Engineer: The site on this Rieske domain-containing protein from Pseudomonadota mixes charged groups, histidines and hydrophobic side chains. How does an antibody cover it while compensating polar groups for the water they lose?

The target is: MTWKPIARVADVPSGTVKACRIENIPVALYNLDREFFATHDICTHAHACLSDGYLEDGKIECPLHQGLFDVRTGKALSGPVDVDLQTFAVRIEGDEVLVNVE

The starting Fv is: VH: QVQLQQSGPRLVRPSQTLSLTCAISGDSITNGFGFWSWIRQSPSRGLEWLGRTFYVSHWYDDYAVSVKSRITVNPDTSRNQFTLQLNSVTPEDTALYYCARTSYDRSEPRGAIDYWGQGTLVTVSS VL: QSALTQPASVSGSPGQSITISCTGTSSDGVDIDPVSWYQQHPDKAPKVLLYEATKRPSGVSSRFSGSKSGNTASLTISGLQAEDQADYHCSSILDGVYTVFGGGTKLTVL

Here is the predicted structure of the unmutated complex.
């Protein structure tokens, strides 16, 4: 049960996704109307960063093959993706965003 | 500083398996930003990407269509290295073999092969 | 057939500029993206010169520049020097997965 800081709250405006990391784990951090969520940043189908993709209505679209994932659950929503993303629990502490790697 | 050190035999008989090892220092093979590849070079075909392995919660592999039926790239996390295994070789597999890293870390040359091994000239001959 | 086409050779005199092209061969507009360029001296591994078509890694001279228009990327070397004599390779990634290389260009400095 290890919480690690990955970003400042101010660095992730509402409606955006930011590329972050936990050590050597790529993490995409999402701000949905002041609620924060986190998934693995590498698309499970193609070698692209989801943080370069398009975030709309709680869904992240891979920039390469346009597969959709639910950012809250990591669930693969449409082809070509069919493998869910790893998700990370998120906590806000002061002006920092923390994620739990276990 | 990342360094890739290759080892393995330089002469392989036709129909045998070519096996090469790439030892990594200055980085981890489980680096989630890293993609670990084998590439070969010959006068007739130039540079030819063969395949890769990488870690995104699980191990994944991708192989070039031309060798897909014969190739395996295996990670070894305990030794921080990865191997090439190419089965059923012919003289057309004679080439200079490189191991290589690509990184998608935004602080690095994204999508380029930024580190190469020293190269191993493998001859496939009777 | 390589998926990326480069001229087999180019030459120039010291101080001149030269340009090496790299063109995707798919008629359905396989976008060559991202494009990387490598310099390879004899008996050495390739070394990255440019990534994402135009960006230089730290330590690469500003004499090397890149551009991309549609399906063609270009490497330009200005102020040509004797040590620029080498092979030059372009690469791209097909379908986000498969690295492909051009056939290579031998640069001769006259």
């Amino acid at each position: 049960m290890t919480w690690k800081p990955i970003a400042r709250v101010a660095d992730v405006p509402s409606g955006t996704v930011k590329a972050c990391r936990i050590e050597n784990i790529p993490v995409a951090l999402y701000n949905l109307d002041r609620e924060f969520f986190a998934t693995h940043d590498i698309c499970t189908h193609a070698h692209a960063c989801l943080s370069d993709g398009y975030l709309e209505d709680g869904k992240i679209e891979c920039p390469l093959h346009q597969g959709l994932f639910d950012v809250r659950t990591g669930k693969a929503l449409s082809g070509p993706v069919d493998v869910d993303l790893q998700t990370f629990a998120v906590r806000i502490e002061g002006d920092e965003v923390l994620v739990n790697v276990e | 500083q990342v360094q890739l050190q290759q080892s393995g035999p330089r002469l392989v008989r036709p129909s045998q398996t070519l096996s090469l090892t790439c030892a990594i220092s200055g980085d981890s093979i489980t680096n989630g930003f890293g993609f670990w590849s084998w590439i070969r070079q010959s006068p007739s075909r130039g540079l030819e990407w063969l395949g890769r392995t990488f870690y995104v919660s699980h191990w994944y592999d991708d192989y070039a269509v031309s060798v897909k039926s014969r190739i395996t790239v295996n990670p070894d996390t305990s030794r921080n290295q990865f191997t090439l295994q190419l089965n059923s070789v012919t003289p057309e597999d004679t080439a200079l073999y490189y191991c290589a890293r690509t990184s998608y870390d935004r602080s690095e040359p994204r999508g380029a092969i930024d580190y190469w091994g020293q190269g191993t000239l493998v001859t496939v001959s009777s | 057939q390589s998926a990326l086409t480069q001229p087999a050779s180019v030459s120039g005199s010291p101080g001149q500029s030269i340009t090496i092209s790299c063109t995707g061969t798919s008629s359905d507009g396989v976008d060559i993206d991202p494009v990387s360029w490598y310099q390879q001296h004899p008996d050495k591994a390739p070394k990255v010169l440019l990534y994402e078509a135009t960006k230089r890694p730290s330590g690469v001279s500003s004499r090397f520049s890149g551009s991309k228009s549609g399906n063609t990327a270009s490497l330009t070397i200005s102020g040509l020097q004797a040590e620029d004599q080498a092979d030059y390779h372009c690469s791209s990634i097909l379908d986000g997965v498969y690295t492909v290389f051009g056939g290579g260009t031998k640069l001769t400095v006259l």

Analyst: We can compare candidates against the template, the best design so far, numbering each chain sequentially. All structures and outcomes are computational predictions about the interface, not measurements.

Engineer: What about heavy-chain D to H at position 105? The aspartate forms a salt bridge with target R21.

Analyst: That is expected to reduce affinity sharply. No reliable pose emerges, probably because a mostly neutral histidine cannot replace the negative charge.

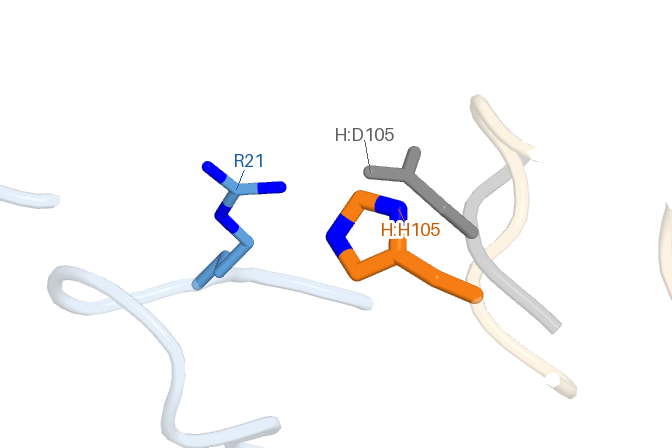
Heavy-chain D to H at position 105 appears near target R21, with the old side chain gray, the new orange and the target blue. Dashes in these pictures mark polar contacts in a single prediction; the discussion ignores those that don't recur across predictions.

Engineer: And heavy-chain G to Y at position 32, whose backbone hydrogen-bonds to that of target N24?

Analyst: Greatly reduced affinity is expected, with no dependable placement. The loop may need glycine's small size or flexibility.

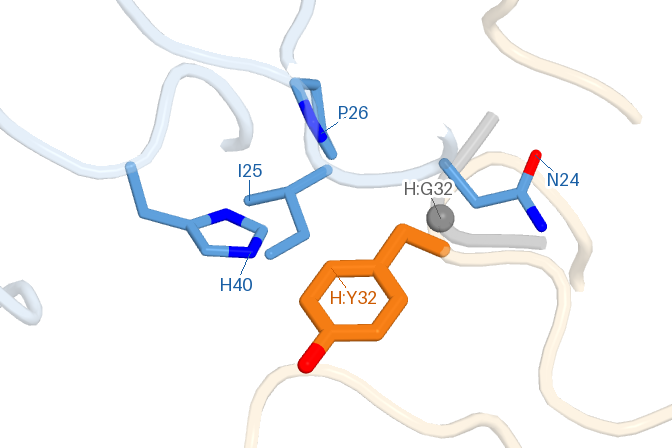
Heavy-chain G to Y at position 32 appears with target N24, I25, P26 and H40.

Engineer: Take heavy-chain F to L at position 35 and R to Y at 110, with light-chain D to Y at 95 and G to H at 96. The originals respectively contact target H47, D52, H65 and, faintly, H47 and L64.

Analyst: Together they are expected to reduce affinity. Light-chain H96 rests against target L64, but the salt bridge from heavy-chain 110 disappears and heavy-chain R52 releases target H47, losses that may outweigh the gain.

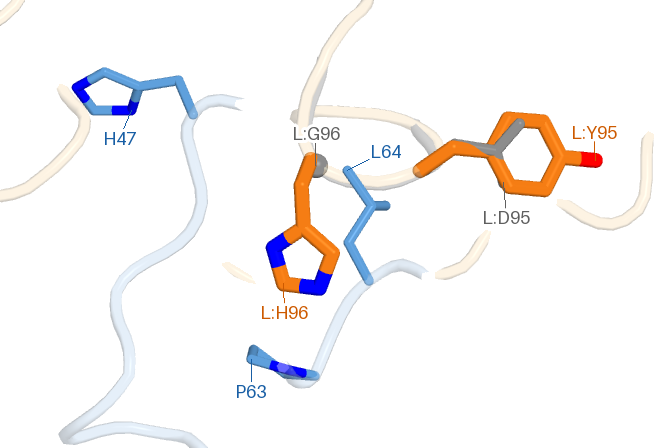
Light-chain G to H at position 96 and D to Y at 95 appear near target H47, P63 and L64, with the old binder overlaid on the new pose.

Engineer: What if the partner of target R21 changes from D to W at heavy-chain position 105?

Analyst: Tryptophan is expected to reduce affinity severely, leaving the pose uncertain. Both replacements remove the carboxylate, suggesting that charge matters.

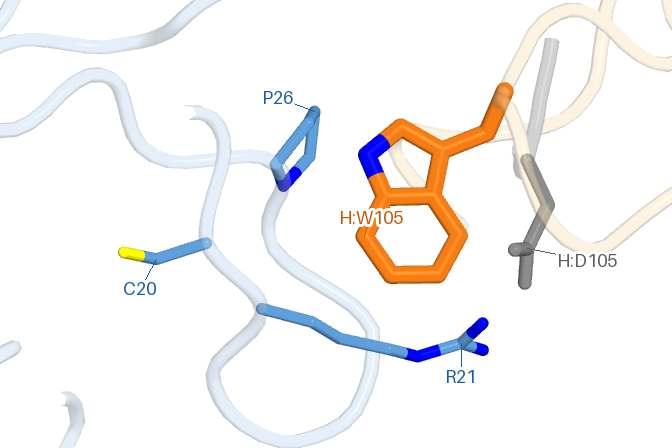
Heavy-chain D to W at position 105 appears with target C20, R21 and P26.

Engineer: Consider heavy-chain F to A at position 35, F to Y at 54, S to F at 57 and R to S at 106. Position 35 contacts target H47, 54 has no steady partner, 57 bonds to target Q86, and 106 meets target A19, S51 and D52.

Analyst: This candidate is expected to reduce affinity greatly and has no trustworthy pose. Losing arginine's salt bridge may contribute, but no change is isolated.

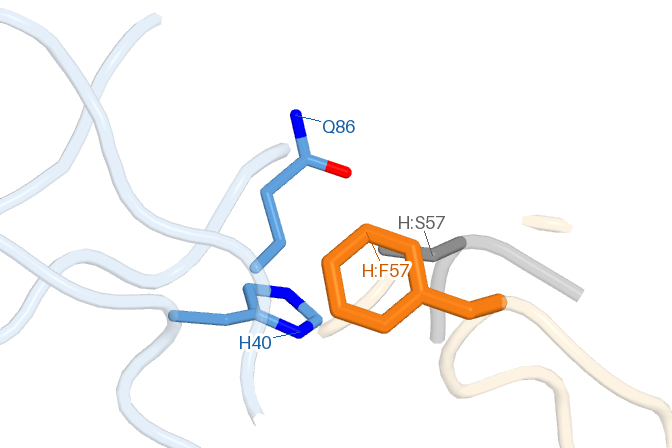
Heavy-chain S to F at position 57 appears with target H40 and Q86.

Engineer: How about heavy-chain G to A at position 32, F to Y at 33, F to A at 35 and S to F at 57? Position 33 lies against target R21, N24, I25 and P26; the others contact target N24, H47 and Q86.

Analyst: A large reduction in affinity is expected. Without a credible pose, contacts cannot explain it.

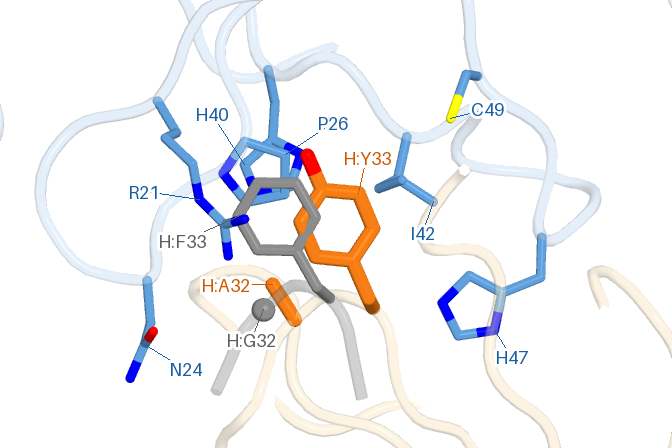
Heavy-chain F to Y at position 33 and G to A at 32 appear with target residues including R21, N24 and P26.

Engineer: And heavy-chain R to L at position 110, which salt-bridges to target D52?

Analyst: That is expected to reduce affinity. Leucine finds no lasting contact, so the missing charge pair is the likely cause.

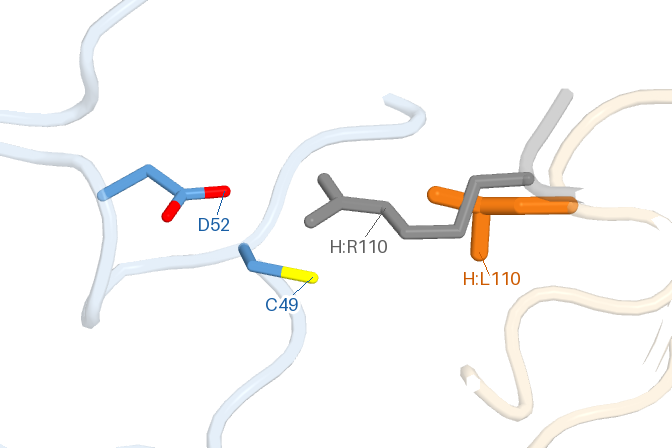
Heavy-chain R to L at position 110 appears with target C49 and D52.

Engineer: What about heavy-chain Y to V at position 104, where the ring leans on target H47?

Analyst: Valine is expected to enhance affinity and enters the template. It meets target I42 and C49, while heavy-chain T102 reaches target H47. A compact hydrophobic group apparently fits better.

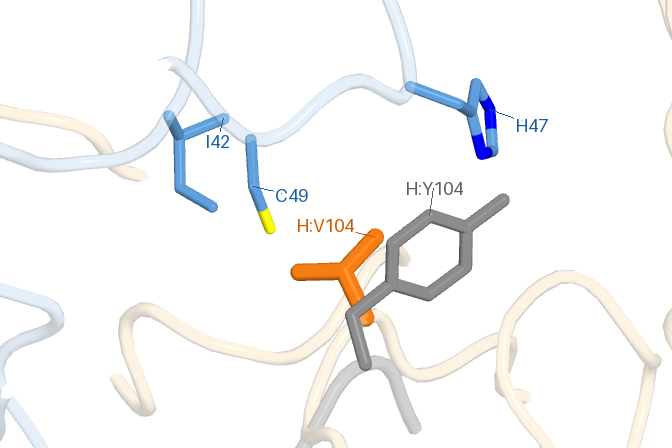
Heavy-chain Y to V at position 104 appears with target I42, H47 and C49.

Engineer: And heavy-chain F to A at position 35 alone? That ring also contacts target H47.

Analyst: This is expected to enhance affinity greatly and is carried forward. Alanine still touches target H47, which gains heavy-chain F54 packing and a heavy-chain G32 backbone bond, while losing heavy-chain T102 and light-chain I93 and G96. Heavy-chain N31 also bonds to target N24. Removing bulk plausibly lets the loops settle around the histidine.

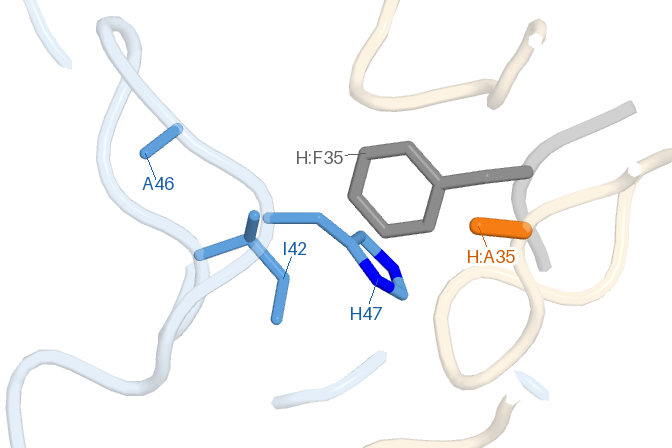
Heavy-chain F to A at position 35 appears with target I42, A46 and H47.

Engineer: What about heavy-chain G to D at position 34, whose backbone bonds to target H47?

Analyst: Expected affinity is essentially unchanged, so the template stays. Aspartate only grazes that histidine, suggesting the bond is dispensable.

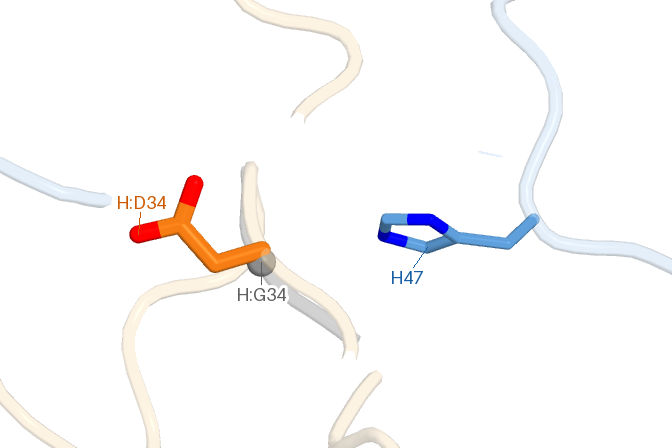
Heavy-chain G to D at position 34 appears with target H47.

Engineer: Take heavy-chain A to Y at position 35, R to N at 52, S to A at 57 and R to Y at 106. Positions 35 and, lightly, 52 touch target H47; 57 bonds to target Q86; 106 meets target A19, S51 and D52.

Analyst: The set is expected to reduce affinity sharply. Heavy-chain Y106 keeps target A19 and S51 but loses the salt bridge, and the target Q86 bond disappears. Those losses, or renewed bulk at heavy-chain 35, may outweigh new bonds to target H47.

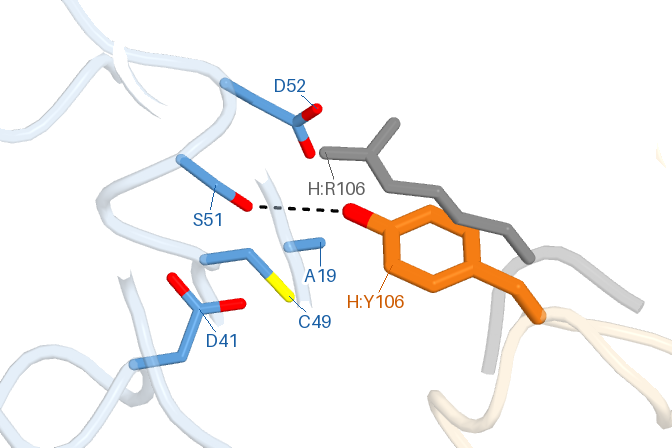
Heavy-chain R to Y at position 106 appears with target residues including A19, S51 and D52.

Engineer: Consider heavy-chain G to D at position 34, S to F at 57, H to I at 58 and Y to I at 60. On the target, the originals respectively bond to H47, bond to Q86, brush V83 and rest on T44.

Analyst: This candidate is expected to enhance affinity and becomes the template. Heavy-chain F57 nestles against target I25, H40, Q86 and F88, and the isoleucines meet target V83 and T44. Broader hydrophobic burial probably helps, though no single change can take the credit.

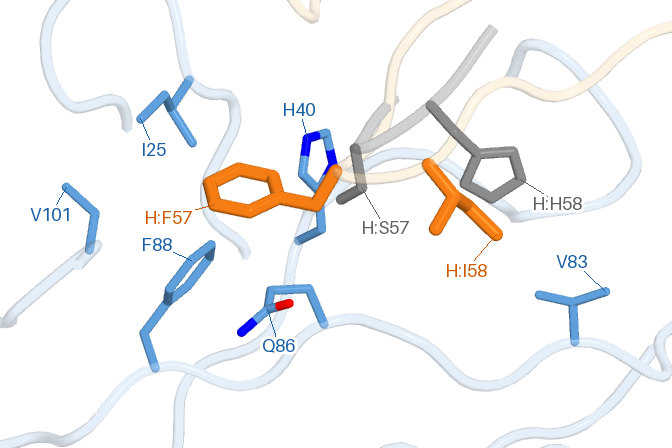
Heavy-chain S to F at position 57 and H to I at 58 appear with target residues including I25, H40, V83 and F88.

Engineer: How about heavy-chain F to V at position 33, F to Y at 54 and F to T at 57, plus light-chain D to N at 95? The rings cover target patches around P26, I42 and F88; the aspartate skims target H65.

Analyst: These are expected to reduce affinity steeply, with no convincing pose. Lost aromatic packing is a plausible contributor.

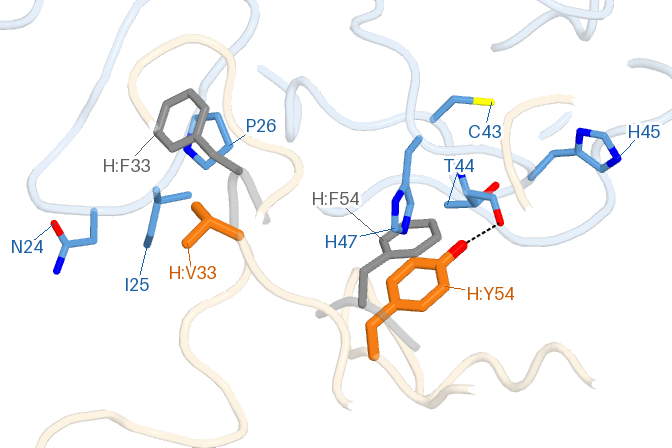
Heavy-chain F to V at position 33 and F to Y at 54 appear with target residues including N24, P26 and H47.

Engineer: And just heavy-chain F to Q at position 54, which sits against target I42 and H47?

Analyst: Much reduced affinity is expected. Glutamine hydrogen-bonds to target H47, but the pose shifts and heavy-chain F33 and A35 lose that histidine. A polar bond seemingly cannot replace the ring's support.

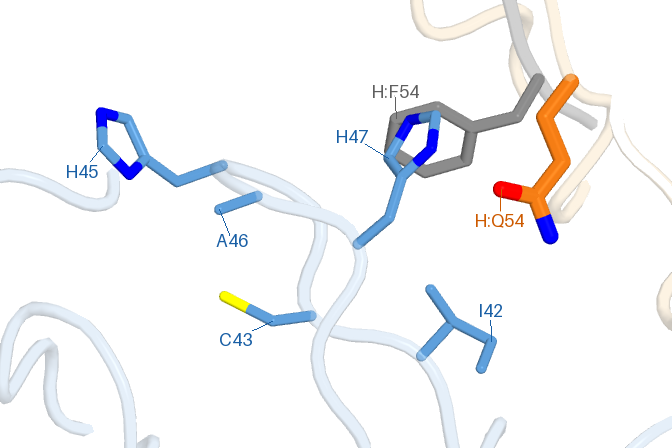
Heavy-chain F to Q at position 54 appears with target residues including I42, H45 and H47.

Engineer: What about heavy-chain T to S at position 102, which scarcely reaches target H47?

Analyst: Affinity is expected to stay similar, and threonine remains. Serine's contact is equally marginal, so the methyl group probably contributes little.

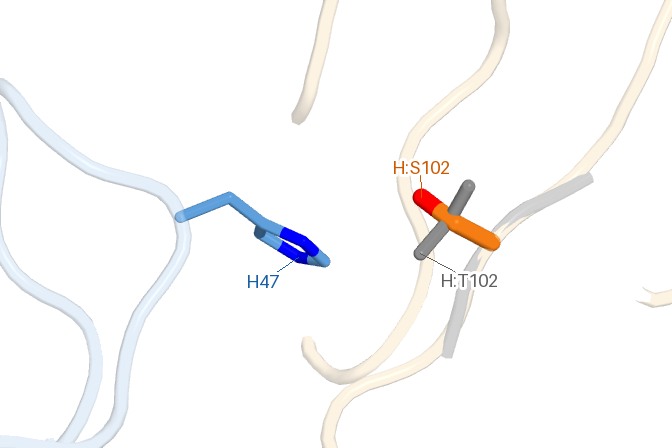
Heavy-chain T to S at position 102 appears with target H47.

Engineer: And heavy-chain D to S at position 34, also at the fringe of target H47?

Analyst: No appreciable affinity change is expected, so aspartate stays. The heavy-chain S34 and G32 backbones bond to target H47 while heavy-chain F33 loses its bond there, apparently an even trade.

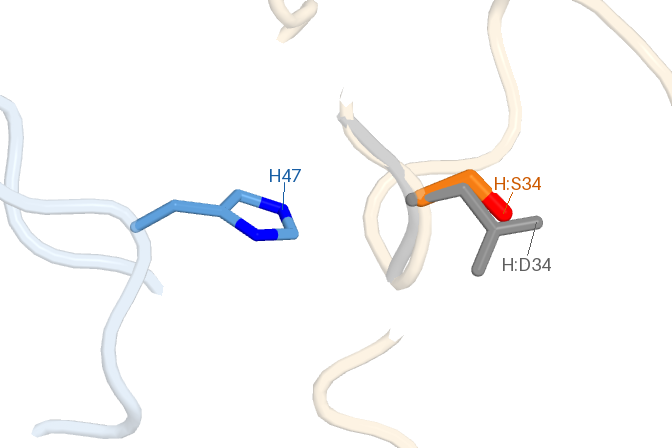
Heavy-chain D to S at position 34 appears with target H47.

Engineer: Take heavy-chain F to Y at position 33, A to V at 35, F to L at 57 and V to A at 104. Both rings have target I25 among their partners; the others touch target H47, with valine also reaching target C49.

Analyst: The combination is expected to reduce affinity. Heavy-chain Y33 and L57 both lose target I25, and heavy-chain A104 makes only glancing contacts. Looser packing overall is the likely reason.

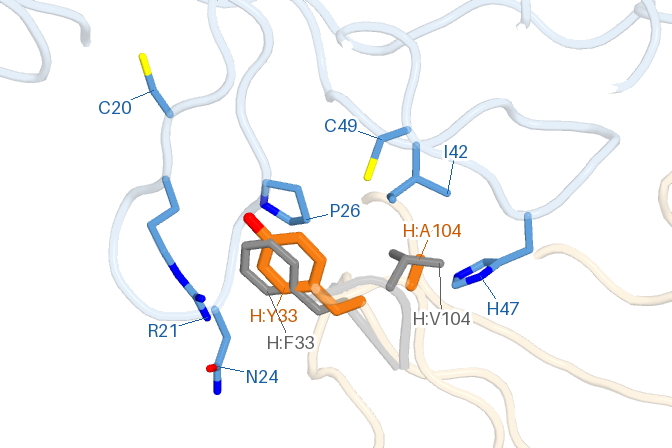
Heavy-chain F to Y at position 33 and V to A at 104 appear with target residues including R21, P26, H47 and C49.

Engineer: Which design ranks highest overall?

Analyst: The template carrying heavy-chain D34, A35, F57, I58, I60 and V104, a set expected to enhance affinity greatly over the start.

Its sequence is: VH: QVQLQQSGPRLVRPSQTLSLTCAISGDSITNGFDAWSWIRQSPSRGLEWLGRTFYVFIWIDDYAVSVKSRITVNPDTSRNQFTLQLNSVTPEDTALYYCARTSVDRSEPRGAIDYWGQGTLVTVSS VL: QSALTQPASVSGSPGQSITISCTGTSSDGVDIDPVSWYQQHPDKAPKVLLYEATKRPSGVSSRFSGSKSGNTASLTISGLQAEDQADYHCSSILDGVYTVFGGGTKLTVL

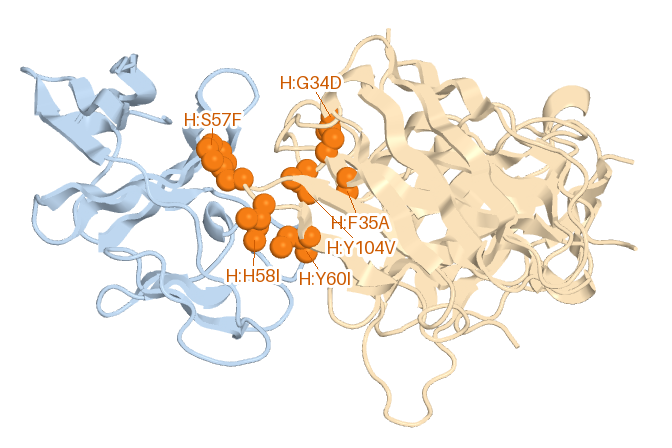
The whole final complex shows the target pale blue and the binder pale orange, with side chains that differ from the start as orange spheres.

Engineer: What does this target want from a binder?

Analyst: The predictions favor complementary charges: heavy-chain D105 facing target R21, and heavy-chain R106 and R110 facing target D52. Around target H47, they favor small heavy-chain A35 and compact V104 beside aromatic F54. Heavy-chain G32 and F33 hold the target stretch around N24, while heavy-chain F57, I58 and I60, supported only as a group, supply hydrophobic coverage. Heavy-chain positions 34 and 102 tolerate the modest substitutions tried. The predictions argue against removing the paired charges, placing bulky rings at heavy-chain 32, 35 or 104, or trading the ring at heavy-chain 54 for a hydrogen bond.